# Nanobody variants against a Cro/C1-type helix-turn-helix domain

The target was a Cro/C1-type helix-turn-helix domain protein, possibly shown here as only one domain. The site spanned a proline-containing loop and parts of two nearby helices.

Target sequence: MNSHKCNYENVVRSVTEQLRLNSLYSRPGPTNRAELATAMSVSPSLISQKFNGRTGFTLDDILTLADLFHISVDELLGREPIEARS

Starting nanobody (VHH), 118 residues: QVQLQESGGGLVQAGGSLRLSCAASGSTSSIKQMGWYRQAPGKEREFVAAILSNGFASYADSVKGRFTISRDNAKNTVYLQMNSLKPEDTAVYYCAVGPRLLGEPDYWGQGTQVTVSS

The predicted pose of the binder on its target:
């Protein structure tokens, strides 16, 4: 598995889980891809392209997603925080 | 450093409507999210609605289709239009704002009582 695909898949998985959690627990924020597109001020077509791998997530996308879901960039990318390694 | 002035609460019969307002003053340039939470007696405070400066609005499932949040960025004021009110909407409603897009708001109002009689 090449690292580019792993990073993309990690972001999609993290965002999908956060959308589900927002719906499940009635948390503030988007609960589906259409709402996510609105929250990020991007078109639904562009969100679909990012989620199916036809285009990538920019740095701005990553920072906005982390802020929207109130999670760390490491969590969004599926990375273990450096201070947690032994 | 941010002051919140809430208004619009009161007593209304089931099926009725109320409109809440909350004006923010002070160090308001950093405010990104504005929203409403509520707390009924004996229950934990729960999210009702939030709106970002770009107009994205988010609602709790229990109020979708009945409540509408809006904001006037120039006045730093957020509104909650509550239609088709039910007795279970009875609660103290809190205005809340903060510098994060979402997540825990930093500044909270004193709350306004909304009572819906059956």
């Amino acid at each position: 598995m090449n690292s580019h695909k792993c990073n993309y898949e990690n972001v999609v998985r993290s965002v999908t889980e956060q959308l589900r959690l927002n719906s499940l627990y009635s948390r503030p924020g988007p609960t589906n891809r259409a709402e996510l597109a609105t929250a990020m001020s991007v078109s639904p077509s562009l969100i679909s392209q990012k989620f199916n791998g036809r285009t990538g997530f920019t740095l701005d996308d990553i920072l906005t997603l982390a802020d929207l879901f109130h999670i760390s960039v490491d969590e969004l990318l599926g990375r273990e925080p450096i201070e947690a390694r032994s | 450093q941010v002051q919140l002035q809430e208004s619009g609460g009161g007593l209304v019969q089931a099926g009725g409507s109320l409109r809440l307002s909350c004006a923010a003053s002070g160090s308001t340039s950093s405010i990104k999210q504005m929203g409403w939470y509520r707390q009924a007696p004996g229950k934990e405070r729960e999210f009702v609605a939030a709106i970002l400066s770009n107009g994205f609005a988010s609602y709790a499932d229990s109020v979708k289709g009945r409540f509408t949040i809006s904001r006037d960025n120039a006045k730093n004021t957020v509104y909650l239009q509550m239609n088709s009110l039910k007795p279970e909407d009875t609660a103290v409603y809190y205005c809340a704002v903060g510098p994060r897009l979402l997540g825990e708001p930093d500044y909270w109002g004193q709350g306004t009582q909304v009572t819906v009689s059956s």

Both chains are numbered sequentially, without an antibody numbering scheme. All structures and binding outcomes were computed, and none was tested experimentally.

In the starting model, the binder's framework residue F47 lay against target R27 and P28. CDR2 covered the target from G29 to S41 through N54, F56 and S58, while CDR3 reached target P28, D67, L68 and H70 through R100, L101 and L102. Each variant below carried one mutation in the binder and was compared with the best design so far.

## CDR3 at the D67 helix, and CDR1

L101A, in CDR3, was predicted to impair binding. Alanine still met target D67 and L68, as leucine had, but binder F47 lost contact with target R27, and binder S58 no longer rested against target G29. A methyl group probably filled this space less well, letting the interface loosen farther away.

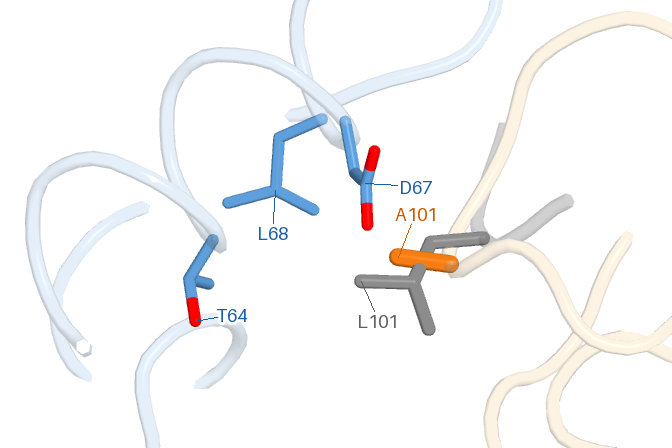
L101A beside target T64, D67 and L68, with the old side chain in gray, the new one in orange and target residues in blue. Dashes in these pictures mark polar contacts in a single prediction; the text follows the consensus of the predictions, so the two can differ.

With L101V, predicted affinity fell sharply. Leucine had lain against target D67 and L68, whereas the valine variant could not be placed reliably on the target. Since valine fared worse than the smaller alanine, hydrophobic bulk alone could not explain the preference. Its branching next to the backbone may have suited the loop poorly.

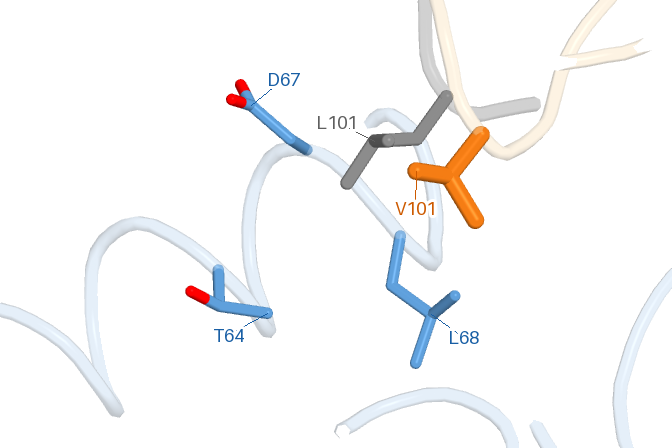
L101V with target T64, D67 and L68.

T28I, in CDR1, left predicted binding essentially unchanged. Neither threonine nor isoleucine made lasting contact with the target. Elsewhere, binder S58 reached target P28 and the backbone of binder L101 formed a hydrogen bond to target D67, with no evident benefit. The starting design was retained.

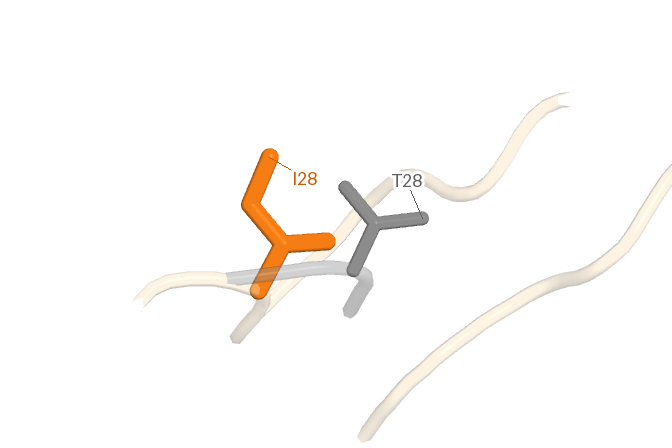
T28I, with no target residue close enough to be drawn.

L102G, in CDR3, produced a large predicted gain. Leucine had rested against target P28 and L68. Glycine gave up that packing and formed a backbone-to-backbone hydrogen bond with target D67. That aspartate also gained a salt bridge from binder K32 and a hydrogen bond from the backbone of binder L101. Removing the side chain probably let the loop settle closer to the helix, in a shape easier for glycine to adopt. This variant became the best design so far.

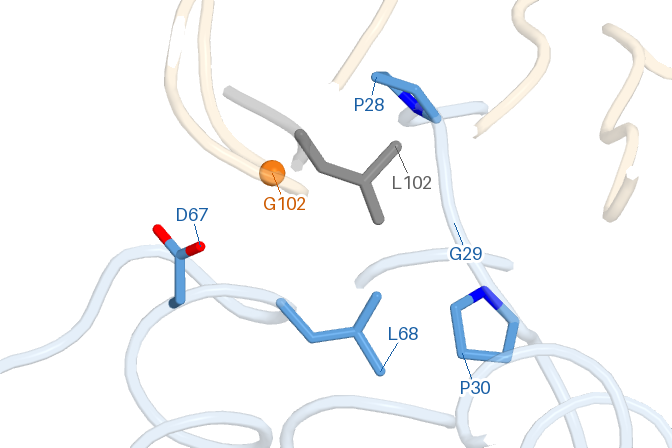
L102G with target P28, G29, P30, D67 and L68.

## CDR2 along the P28 loop, and CDR1 opposite D67

S58N, in CDR2, was computed to be strongly unfavorable. Serine had sat against target G29 and hydrogen-bonded to its backbone, and with asparagine the model found no dependable binding arrangement. An amide can also form hydrogen bonds, but it may have been too large for so close an approach to the target's main chain.

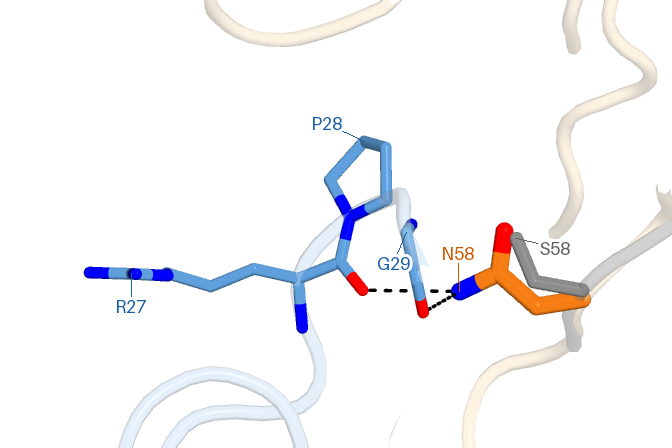
S58N with target R27, P28 and G29.

A50M, also in CDR2, was predicted to improve binding. Alanine had only grazed target P28, whereas methionine lay against it. The longer, flexible side chain probably filled spare room beside the nonpolar proline ring. The best design so far now carried A50M + L102G, and subsequent variants were built on it.

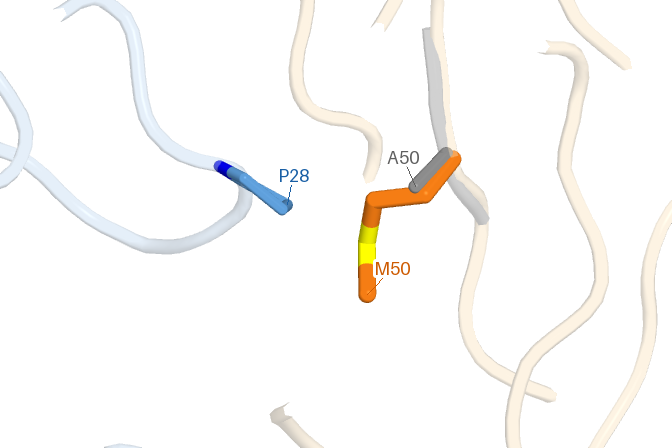
A50M with target P28.

K32Q, in CDR1, was computed to be roughly neutral. Lysine's salt bridge to target D67 disappeared, glutamine made no persistent contact, and binder R100 stopped resting against target H70. The salt bridge therefore seemed to contribute little, perhaps because the attraction barely repaid the cost of removing water from the charges. K32 was retained.

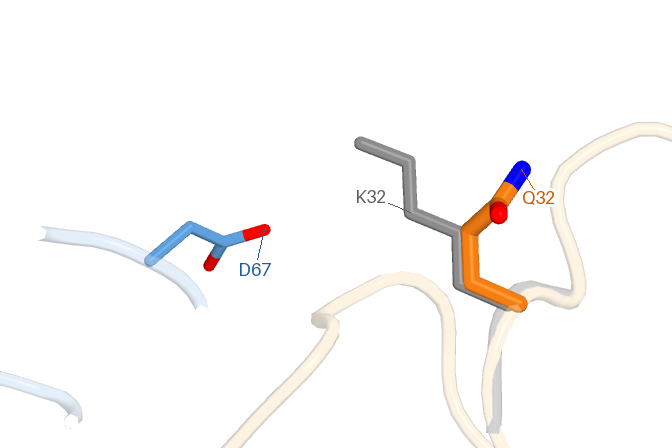
K32Q with target D67.

L52F made the nanobody much less likely to bind, by the model. This CDR2 leucine had lightly brushed target A39 and L68, while phenylalanine leaned against target P28 and G29 instead. The firmer contact was no advantage, possibly because the rigid ring fitted poorly near a loop already covered by binder M50, F56 and S58.

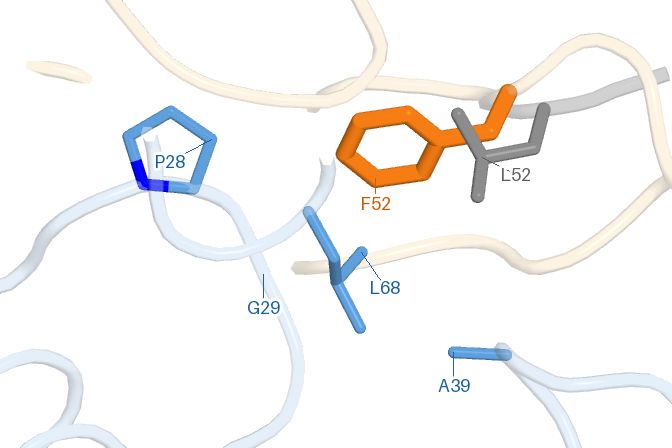
L52F with target P28, G29, A39 and L68.

## CDR3 near H70, and CDR2 over the A39 helix

G103A, in CDR3, brought a large predicted loss. Like glycine, alanine only skimmed target H70. The salt bridge from binder K32 to target D67 and the packing of binder R100 against target H70 both disappeared. However, K32Q had lost the same contacts without penalty, so they did not explain the result. The loop may have needed a backbone conformation that favors glycine.

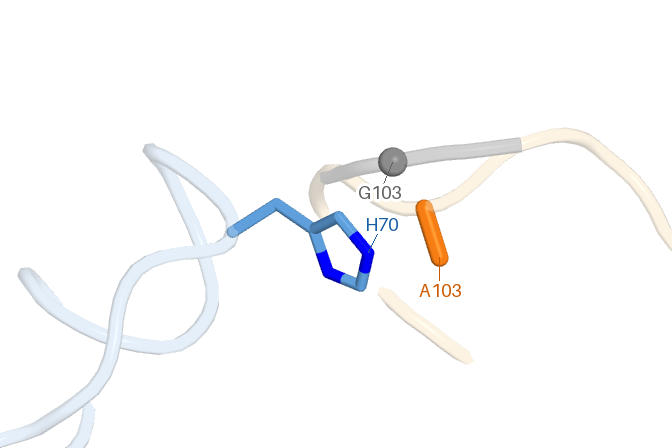
G103A with target H70.

For F56H, in CDR2, predicted affinity dropped steeply. Phenylalanine had bridged target G29 and P30 in the loop and E35, T38 and A39 in the helix. Histidine kept the helix contacts but lost the loop. Its smaller, more polar ring was probably a poor cover for a surface made largely of backbone and short hydrocarbon groups.

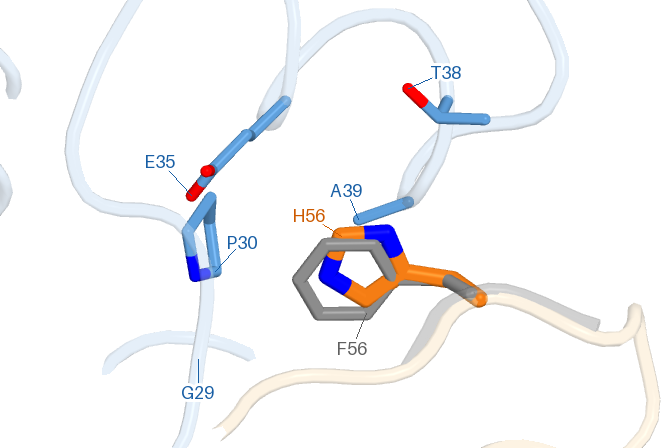
F56H with target G29, P30, E35, T38 and A39.

G103D was predicted to impair binding severely. Aspartate lost glycine's slight contact with target H70, and the interface shifted. Binder L52 settled against target A39, binder R100 met target D67, and the backbone of binder G102 hydrogen-bonded to target H70. Meanwhile, target D67 lost its salt bridge with binder K32 and both its packing and its hydrogen bond with binder L101. Charge repulsion may have contributed, but uncharged alanine had also been costly, pointing to a need for glycine itself.

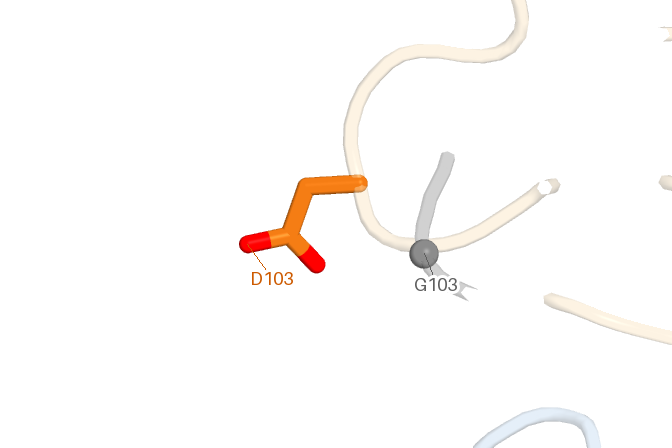
G103D, with the old binder laid onto the new pose and no target residue close enough to be drawn.

R100P, in CDR3, was computed to be highly unfavorable. Arginine had lain against target H70, whereas proline met target D67 and L68. Binder L101 gained a backbone-to-backbone hydrogen bond with target H70, but lost its packing and hydrogen bond with target D67. The backbone bond from binder G102 to that aspartate also went. Proline's constrained backbone seemed to have shifted the loop along the target, displacing the arrangement seen after L102G.

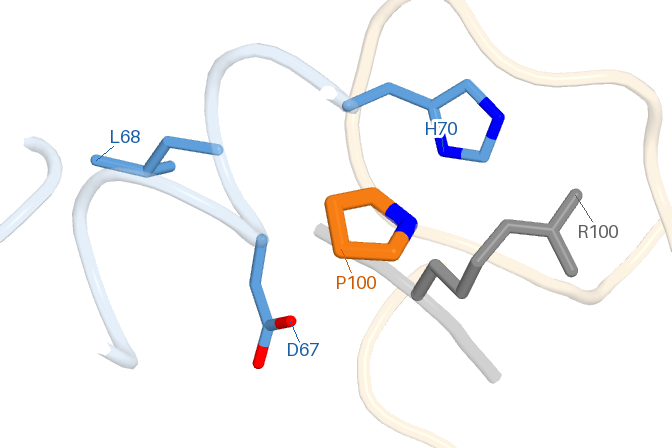
R100P with target D67, L68 and H70.

## Around S41, H70 and A39

N54E, in CDR2, led to a large predicted loss. Asparagine had hydrogen-bonded to target S41 and to the backbone of target T38 and A39, while glutamate made only glancing contact with S41. The end of a helix exposes carbonyl oxygens, which an amide can donate hydrogen bonds to and a charged carboxylate cannot. That mismatch, along with the extra length, probably accounted for the result.

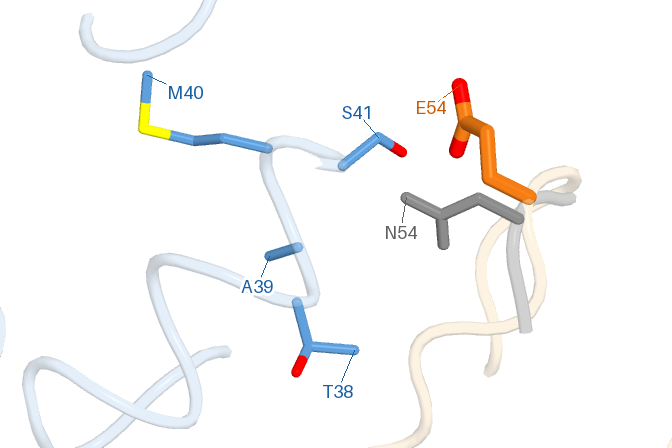
N54E with target T38, A39, M40 and S41.

With R100V, predicted affinity fell, though less than with proline. Valine gave up arginine's contact with target H70 and only brushed target D67. Because the H70 contact had been dispensable in K32Q, its loss was an incomplete explanation. Arginine's length, or its positive charge near target D67, may also have mattered.

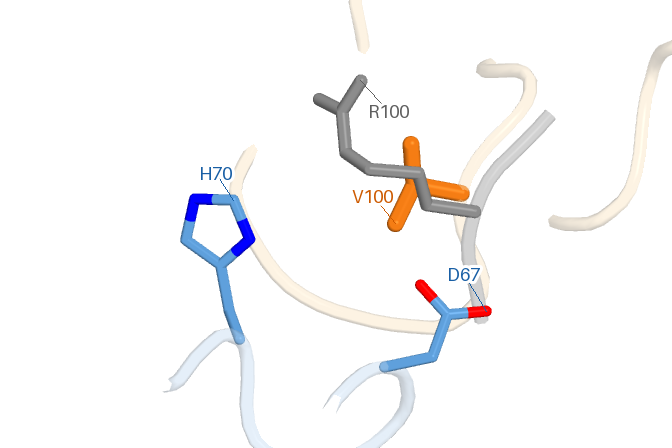
R100V with target D67 and H70.

L52N was far less likely to bind, by the model. Leucine's light contacts with target A39 and L68 gave way to a complex that could not be modelled with confidence. Together with L52F, this suggested that the position needed a nonpolar side chain of moderate size, perhaps to support neighboring binder residues as much as to touch the target.

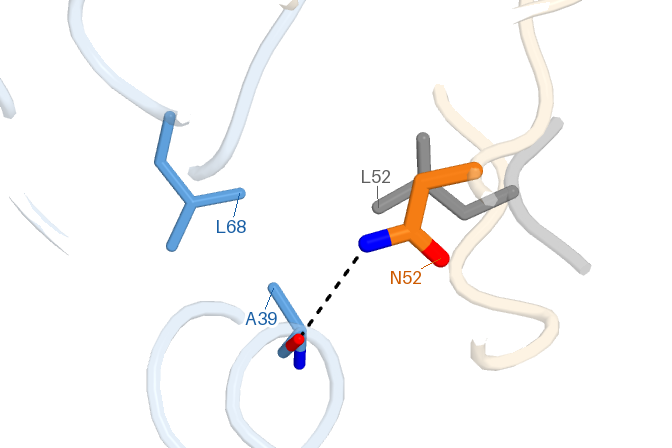
L52N with target A39 and L68.

F56L was predicted to weaken binding greatly. Phenylalanine had covered target G29, P30, E35, T38 and A39, and the leucine variant had no well-defined placement. Histidine had offered a ring and leucine offered hydrophobicity, but the patch appeared to need both in one broad, flat side chain.

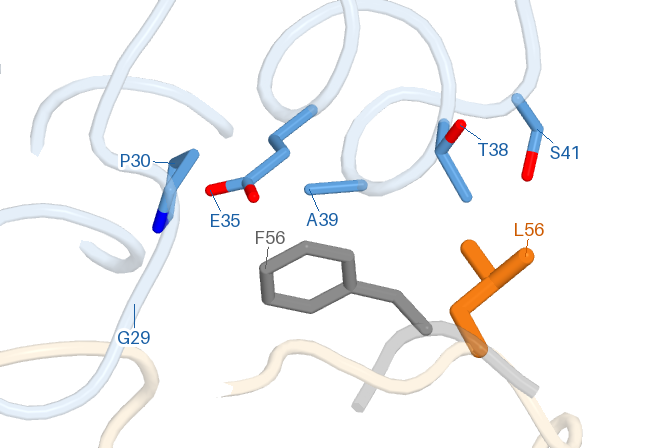
F56L with target G29, P30, E35, T38, A39 and S41.

## The whole interface

The best design overall was A50M + L102G. It had a confidently modelled interface and was predicted to bind much better than the starting nanobody.

Final sequence: QVQLQESGGGLVQAGGSLRLSCAASGSTSSIKQMGWYRQAPGKEREFVAMILSNGFASYADSVKGRFTISRDNAKNTVYLQMNSLKPEDTAVYYCAVGPRLGGEPDYWGQGTQVTVSS

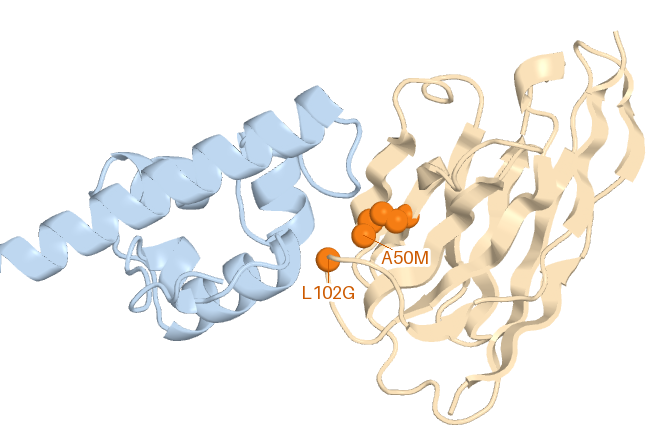
The whole final complex, with the target in pale blue, the binder in pale orange and the side chains changed by A50M + L102G as orange spheres.

Along the target's loop, the predictions favored nonpolar cover for P28, supplied by binder F47 and M50, and a small hydrogen-bonding residue, binder S58, against G29. Binder D61 also hydrogen-bonded to target S26, though neither it nor F47 was varied. Binder F56 provided the broad hydrophobic ring spanning loop and helix, and binder N54 the neutral donor for the helix end at target T38 and A39.

At target D67 and L68, the predictions favored a close approach by the CDR3 backbone, with leucine at binder position 101 and glycines at 102 and 103. Arginine was preferred at binder position 100, beside target H70, while the K32 salt bridge appeared optional.

The predictions argued against shortening binder L101, adding a side chain at 103, placing proline or valine at 100, or making 54 acidic. They also disfavored a larger residue at 58, a smaller one at 56, and an aromatic or polar replacement for L52.